Q: The target is ribosomal RNA small subunit methyltransferase A from Hahella chejuensis: MGRHNENIGHQARKRFGQNFLHDQGVIDRIVRSINPKSDQNLVEIGPGLGALTEELLKSGGSVTAVELDRDLTPILRTKFFNYPQFNVIEADALKFDFTQLATPERPMRLIGNLPYNISTPLIFHLLTFRGLVQDMYFMLQKEVVDRLAAKPGEDAYGRLGVMAQYYCKVESLFNVGPGAFQPAPKVWSAIVRLTPYTEPPLACKDVATLTTVVRQAFAMRRKTLRNTLKQLITVDALQSLDIDPQIRPERLGLPEFVRIADYVYDHPLENES

The starting minibinder is: DLSDAQIESWIEQLVDQFKGLLDDSDEDEDDPKIVGSAAFFRDYLRAMTPAEFREFARQFRRLGFQIR

Predicted structure:
């Protein structure tokens, strides 16, 4: 009776966009980037068939896997039954309460090949636990990583990058071609490292105001700040903040967005219906 | 306790905000740069119980997402 290393009895669920990483060279490079230590609390989201999980467990640290696909959890328990530091929780990561897995004294290191359909909401869900997170390493669509990591003036710079970088240091590590996965996705992937700040170094007075300012600033492509923000802040006020009203938001950095947001919070313009 | 109409309104507000984060630069409609969809996220939120959705929405409000 032969055994197969393939997905016998399981196929990637189309609803979740599962693409199982199988390229050992890519796996090894990811693990080197993480550089796991035996005393660390590793949390893997969506381990799939456990290819990355196996390498993480060799570090000797604890590995808790959060896996939505109930067909995979018994496979993982069987595969790793000899690792007492391994645990798998059947759960939807987007609904999961990660306070169960960490304390401030023993923070978690999050690793995952995230489902592309919900990767952005999932990243922000994980940021709600940021006080318990040392760092995060995610495989994402390359275009999403580029937007997360983009700096002012880069083509990918926009709302996503500004809001993510408010909470985290964001680093694009390397690209991964479709051939590293089974089944192959239609697009390139990349590995991103997100390192949450304990306190945002550019903390604003009100994050809801910051979110509104950033959303409005980017509402129209290639428009200047005076045009996009005219409902929120006057030209004179922008100038008092040492911000050129003719600048396009693609050129405006997070420090300037925070200054605008704090001013808007303190001096809301009168509503016009 | 939110009505079904209120939950649906909040779902659409969340979907719109995340769509704006992802879709602000699609230069080729026949070859989209980002694989993922507002429709998938909407269906995901609609599948939540009201209690699950209220907790999800509350967490995102704390990050500054406007849900009214």
């Amino acid at each position: 009776m032969g055994r197969h290393n393939e997905n016998i009895g399981h196929q990637a669920r189309k609803r979740f966009g599962q693409n199982f990483l199988h390229d050992q060279g890519v796996i090894d490079r990811i693990v080197r980037s993480i550089n796991p230590k035996s005393d660390q609390n590793l949390v893997e989201i969506g381990p799939g068939l456990g290819a990355l999980t196996e390498e993480l467990l060799k570090s000797g640290g604890s590995v808790t896997a959060v896996e939505l696909d109930r067909d995979l959890t018994p496979i993982l328990r069987t595969k790793f039954f000899n690792y007492p530091q391994f645990n798998v929780i059947e759960a939807d990561a987007l609904k999961f309460d990660f306070t169960q897995l960490a304390t401030p004294e023993r923070p978690m290191r999050l690793i995952g090949n995230l489902p592309y359909n919900i990767s952005t909401p999932l990243i922000f869900h994980l940021l709600t636990f940021r006080g318990l997170v040392q760092d995060m390493y995610f495989m994402l669509q390359k275009e999403v990583v580029d937007r997360l990591a983009a700096k002012p003036g880069e083509d990918a710079y926009g709302r996503l990058g500004v809001m993510a970088q408010y909470y985290c240091k964001v680093e694009s590590l390397f690209n991964v071609g479709p051939g590293a996965f089974q089944p192959a996705p239609k697009v390139w992937s990349a590995i991103v490292r997100l390192t949450p700040y304990t306190e945002p170094p550019l903390a604003c007075k009100d994050v809801a105001t910051l979110t509104t300012v950033v959303r409005q600033a980017f509402a129209m492509r290639r428009k200047t700040l005076r045009n996009t923000l005219k409902q929120l802040i006057t030209v004179d006020a922008l100038q008092s903040l040492d911000i050129d009203p003719q600048i396009r938001p693609e050129r405006l950095g997070l420090p300037e967005f925070v200054r605008i947001a704090d001013y808007v919070y303190d001096h809301p313009l009168e509503n016009e219906s | 306790d939110l009505s079904d109409a209120q939950i649906e309104s909040w779902i659409e507000q969340l979907v719109d905000q995340f769509k704006g984060l992802l879709d602000d630069s699609d230069e080729d409609e026949d070859d989209p740069k980002i694989v993922g969809s507002a429709a998938f996220f909407r269906d995901y939120l609609r599948a939540m119980t009201p209690a699950e959705f209220r907790e999800f929405a509350r967490q995102f409000r704390r990050l500054g997402f406007q849900i009214r």

A: All structures and outcomes here are model predictions, not experimental measurements.

Q: What does p.Tyr44Thr/p.Phe60Met do in the binder's third and fourth helices?

A: It is predicted to strengthen binding, and becomes the template for further replacements. Tyr44 hydrogen-bonds to target Asp92 and lies against Leu94 and Lys95, whereas Thr44 keeps only Leu94. Met60 just grazes target Phe124 and His125, where Phe60 packs. Elsewhere, binder Ile34 and Val35 lose contacts, while Lys33, Ser37 and Phe41 gain them. Smaller side chains may let the third helix settle differently, but neither replacement can be credited alone.

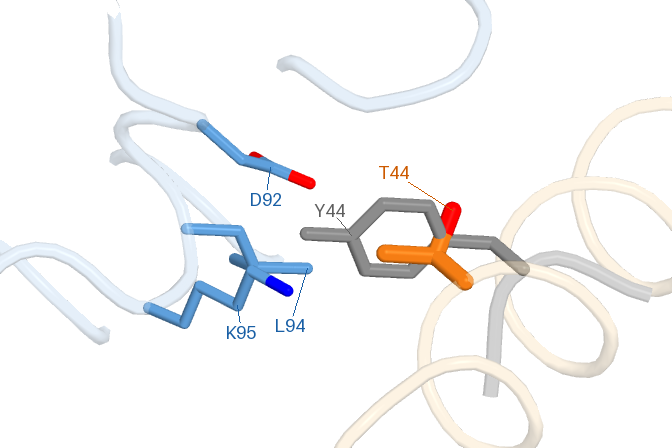
The p.Tyr44Thr site, with the old side chain gray, the new one orange, and target Asp92, Leu94 and Lys95 blue. The close-ups each come from a single predicted structure, whose polar contacts are dashed; the description keeps to bonds found in a majority of the models.

Q: What about p.Phe65Val, in the binder's tail?

A: Predicted affinity is lower, so the template stays. Phe65 rests against target Phe124, while valine finds no lasting contact. The short, branched side chain probably cannot reach the aromatic partner.

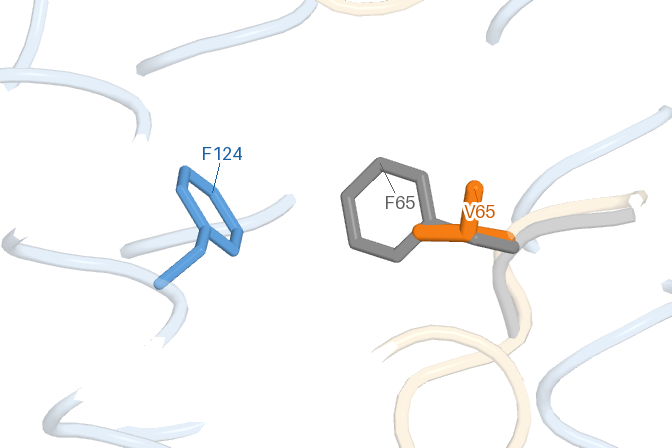
The p.Phe65Val replacement beside target Phe124.

Q: How does p.Ile34Val/p.Met60Gly fare, in the third and fourth helices?

A: This mutant is predicted to bind far worse. In the template, Ile34 only brushes target Tyr116, as Met60 does Phe124, His125 and Thr128. The mutant cannot be placed reliably, and such light contacts hardly explain why. Glycine may destabilize the fourth helix, though its effect is not isolated.

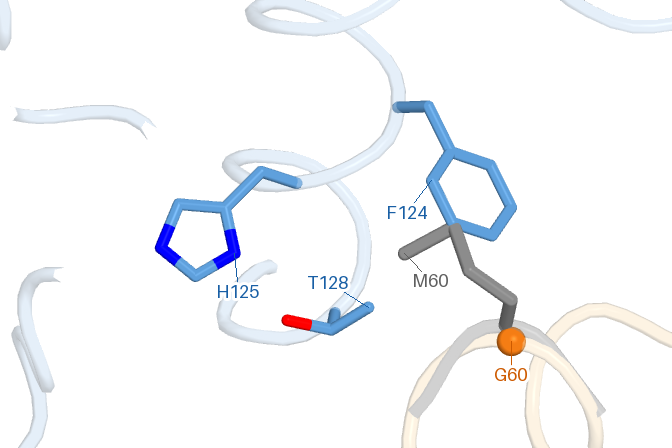
The p.Met60Gly replacement near target Phe124, His125 and Thr128.

Q: And p.Leu21Pro/p.Phe65Tyr, in the first helix and the tail?

A: The pair is computed to be highly unfavorable. Leu21 sits against target Thr120, Phe124, Arg159 and Leu160, and Phe65 also meets Phe124; the mutant has no dependable bound arrangement. Proline lacks the backbone hydrogen a helix uses, and tyrosine adds a polar hydroxyl, so either could disturb this patch.

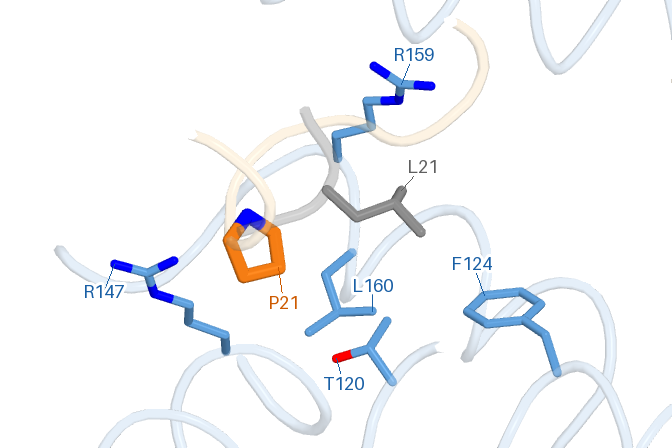
The p.Leu21Pro replacement laid onto the template's pose, with target Thr120, Phe124, Arg159 and Leu160.

Q: What happens with p.Gly64Gln/p.Gln66Leu, both in the tail?

A: Predicted binding is much weaker. The Gly64 backbone hydrogen-bonds to target Thr211, and Gln66 to Thr212 and the Ala208 backbone. The mutant's placement is too uncertain to assign contacts. Leucine cannot make side-chain hydrogen bonds, and losing glycine may restrict the turn that presents the tail.

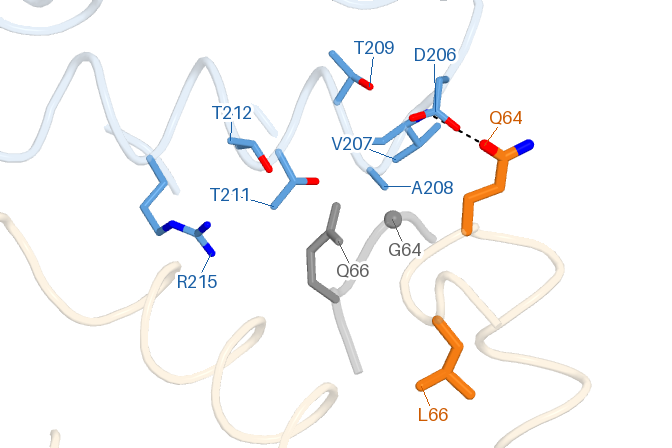
The p.Gly64Gln/p.Gln66Leu pair near target Ala208, Thr211 and Thr212.

Q: What comes of p.Phe18Met/p.Phe65His, in the first helix and the tail?

A: Predicted affinity is far lower. Binder Phe18 covers target Thr120, Pro121 and Phe124, with binder Phe65 also against Phe124. No convincing complex emerges for the mutant. A flexible methionine and a more polar histidine plausibly cover this nonpolar surface less well, though their shares are unknown.

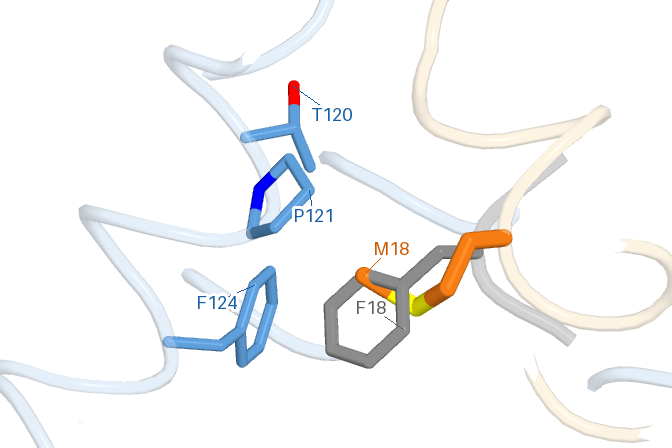
The p.Phe18Met replacement with target Thr120, Pro121 and Phe124.

Q: What does p.Met60Asp do on its own?

A: It is predicted to weaken binding greatly. Met60 lightly touches target Phe124, His125 and Thr128, and with aspartate the binder has no trustworthy position. Since phenylalanine and methionine are both accommodated, while the aspartate and glycine mutants are not, this site probably needs nonpolar bulk, perhaps partly for the binder's own fold.

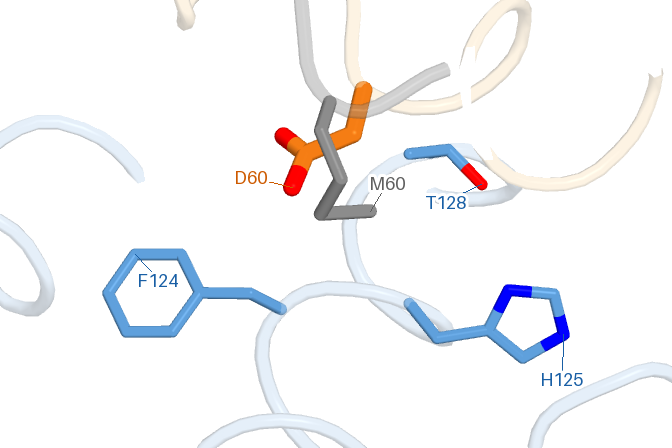
The p.Met60Asp replacement overlaid on the template's pose, near target Phe124, His125 and Thr128.

Q: How about p.Gly20Glu/p.Met48Glu, in the first helix and the loop after the third?

A: That combination is computed to be unfavorable. Gly20 skims target Arg159, whereas Glu20 makes a backbone hydrogen bond to it and a salt bridge to Arg215. Glu48 lies against target Lys95, as methionine does. Packing by binder Lys33 and Ser37 is lost, but Ile34 and Val35 gain contacts, so the contacts give no clear explanation.

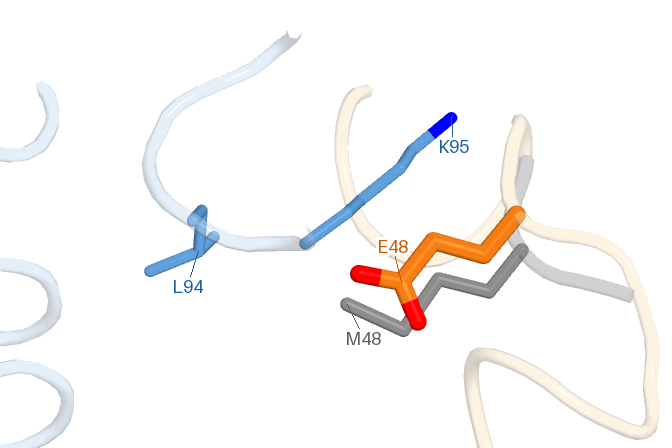
The p.Met48Glu replacement beside target Leu94 and Lys95.

Q: And p.Asp23Ala, in the loop after the first helix?

A: Predicted affinity is higher, and this mutant becomes the template. Asp23 scarcely reaches target Arg147, while Ala23 hydrogen-bonds through its backbone to Arg159. Binder Asp16 gains a salt bridge to target Arg215, and binder Leu21 reaches Met163, although Gly64 loses its bond to target Thr211. Alanine may help by letting the loop sit differently.

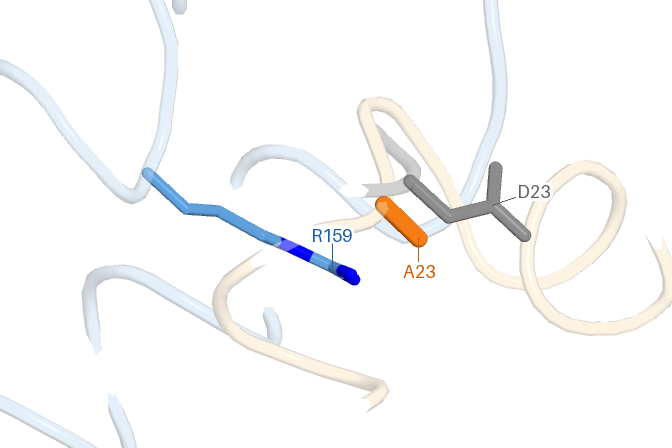
The p.Asp23Ala replacement beside target Arg159.

Q: What is the effect of p.Asp26Met/p.Lys33Phe, in the second and third helices?

A: The mutant is predicted to bind worse. Asp26 pairs with target Arg159 and makes a backbone hydrogen bond to Ala219; Met26 holds neither. Phe33 lies against target Tyr116, Gln141 and Val144, but gives up lysine's hydrogen bond to Gln141 and salt bridge to Glu143. Nonpolar packing seems a poor substitute for these polar pairings.

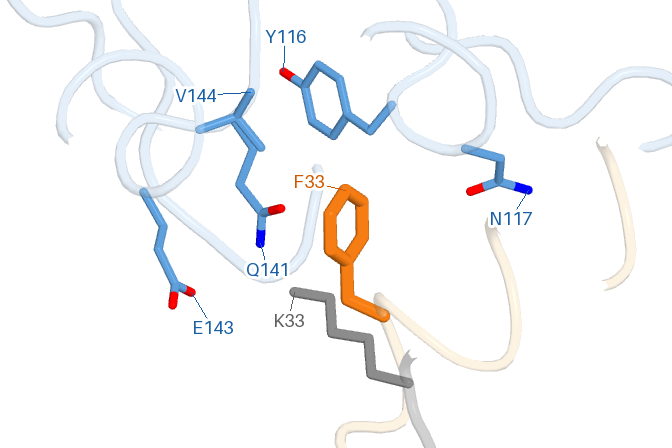
The p.Lys33Phe replacement among target Tyr116, Gln141, Glu143 and Val144.

Q: What about p.Leu21Pro/p.Glu29Met, in the first and second helices?

A: Predicted binding is far weaker. Leu21 nestles against target Phe124, Leu160 and Met163, whereas Pro21 merely brushes Arg147, Arg159 and Leu160. Met29 forfeits the salt bridges of Glu29 to target Arg159 and Arg215. Both Pro21 mutants fare badly, which casts suspicion on proline, but each carries another replacement.

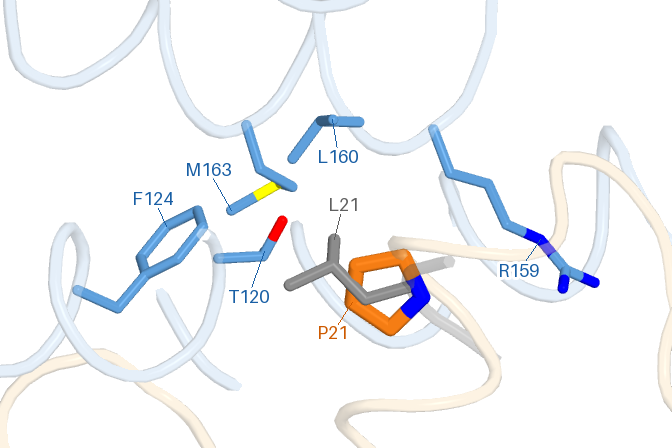
The p.Leu21Pro replacement with target Phe124, Arg159, Leu160 and Met163.

Q: How does p.Asp26Glu/p.Glu29Gln do, within the second helix?

A: It is predicted to weaken binding. Glu26 keeps the contacts with target Ala219 but loses the salt bridge to Arg159, and neutral Gln29 no longer engages Arg159 or Arg215. This suggests that both the presence and the placement of negative charge matter here.

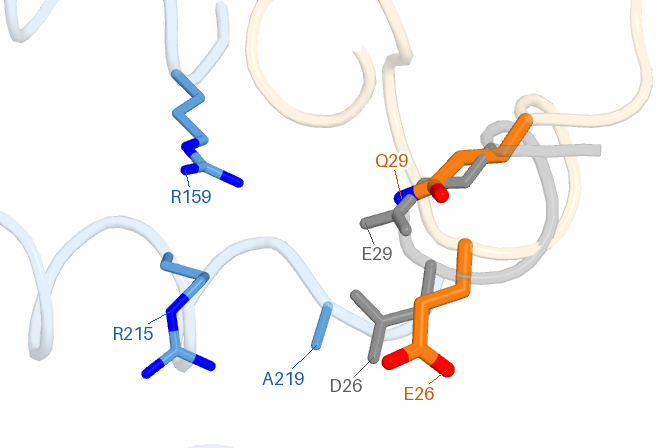
The p.Asp26Glu/p.Glu29Gln pair with target Arg159, Arg215 and Ala219.

Q: And p.Ser37Ala/p.Arg62Gln, in the third and fourth helices?

A: This pair is computed to be favorable and joins the template. Ser37 hydrogen-bonds to target Asn117, while Ala37 fits against both Tyr116 and Asn117. Binder residue 62 grazes target Tyr167 and Val207 either way. Alanine's packing and preference for helices offer a plausible reason, but Gln62 may contribute too.

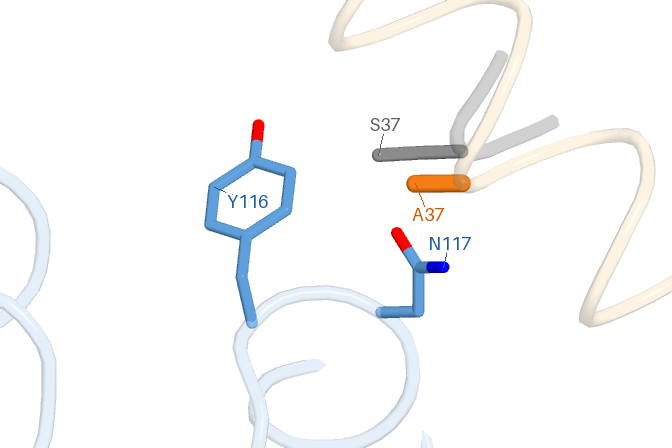
The p.Ser37Ala replacement beside target Tyr116 and Asn117.

Q: What follows from p.Asp4Pro/p.Phe40Asn, in the first and third helices?

A: Predicted affinity is about the same, and the template is retained. Neither Asp4 nor Pro4 has a persistent target contact. Phe40 meets target Asn117 and Ile118, whereas Asn40 keeps only Asn117, and binder Leu21 regains target Leu160. A ring at position 40 appears dispensable in this setting.

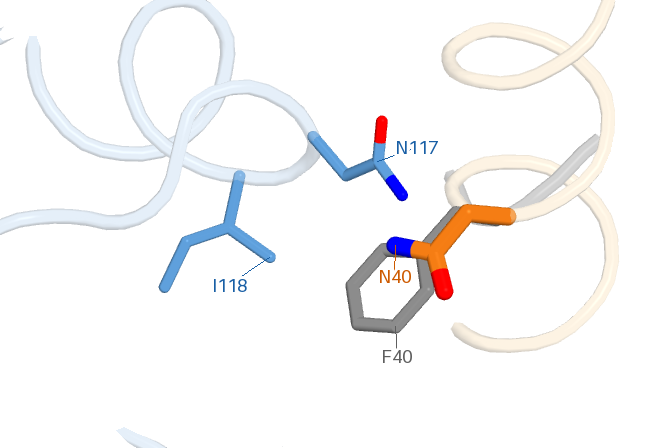
The p.Phe40Asn replacement near target Asn117 and Ile118.

Q: What about p.Leu22Gln/p.Phe40Trp, in those same helices?

A: The mutant is predicted to bind better and becomes the template. Gln22 lies against target Thr120 as leucine does, and Trp40 keeps phenylalanine's partners, Asn117 and Ile118. Binder Leu21 regains target Leu160 here too. The larger ring may cover more surface, but the nearly unchanged contacts do not reveal which replacement helps.

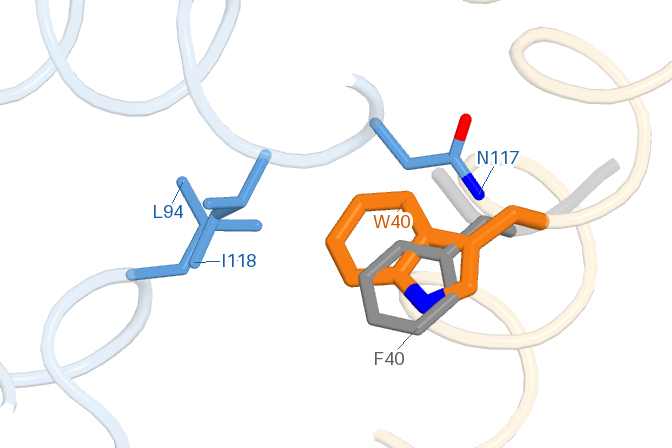
The p.Phe40Trp replacement with target Leu94, Asn117 and Ile118.

Q: How does p.Leu21Trp/p.Leu63Met fare, in the first and fourth helices?

A: Predicted binding is weaker, so neither is kept. Trp21 retains target Phe124 and Met163 but trades Arg159 and Leu160 for Thr211. Met63 keeps target Leu127, Thr128 and Tyr167 but loses Phe124, as does binder Phe18. The bulky tryptophan or the reshaped side chain at 63 may disrupt the fit around that ring.

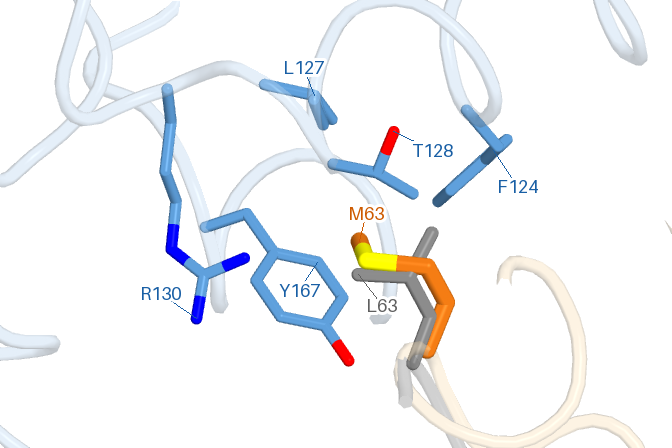
The p.Leu63Met replacement among target Phe124, Leu127, Thr128 and Tyr167.

Q: Which design comes out best overall?

A: The template carrying p.Leu22Gln/p.Asp23Ala/p.Ser37Ala/p.Phe40Trp/p.Tyr44Thr/p.Phe60Met/p.Arg62Gln. It is predicted to bind far better than the start, with a confidently modelled interface. Its sequence is: DLSDAQIESWIEQLVDQFKGLQADSDEDEDDPKIVGAAAWFRDTLRAMTPAEFREFARQMRQLGFQIR

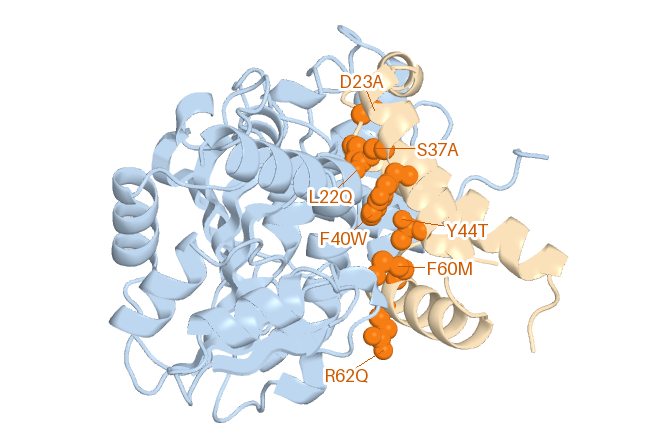
The whole final complex, with the target pale blue, the binder pale orange and side chains that differ from the start as orange spheres.

Q: What does this target want from a binder?

A: The predictions favor a nonpolar cluster around target Phe124, built from binder Phe18, Leu21, Leu63 and Phe65, with Met60 nearby. They also favor acidic side chains facing the target's arginines: binder Asp26 and Glu29 at Arg159, Asp16 and Glu29 at Arg215, Asp24 at Arg147 and Asp28 at Arg221.

Around these, the preferred design uses Lys33 to pair with target Glu143, keeps Gly64 and the hydrogen-bonding Gln66 in its tail, and has alanine at 23. Small residues at 37 and 44 and tryptophan at 40 suit its third helix, though each is favored only as part of a pair.

The predictions argue against aspartate at binder position 60 and valine at 65. Less specifically, the paired replacements warn against proline or tryptophan at 21, glycine at 60, and removing the charges at 26, 29 and 33.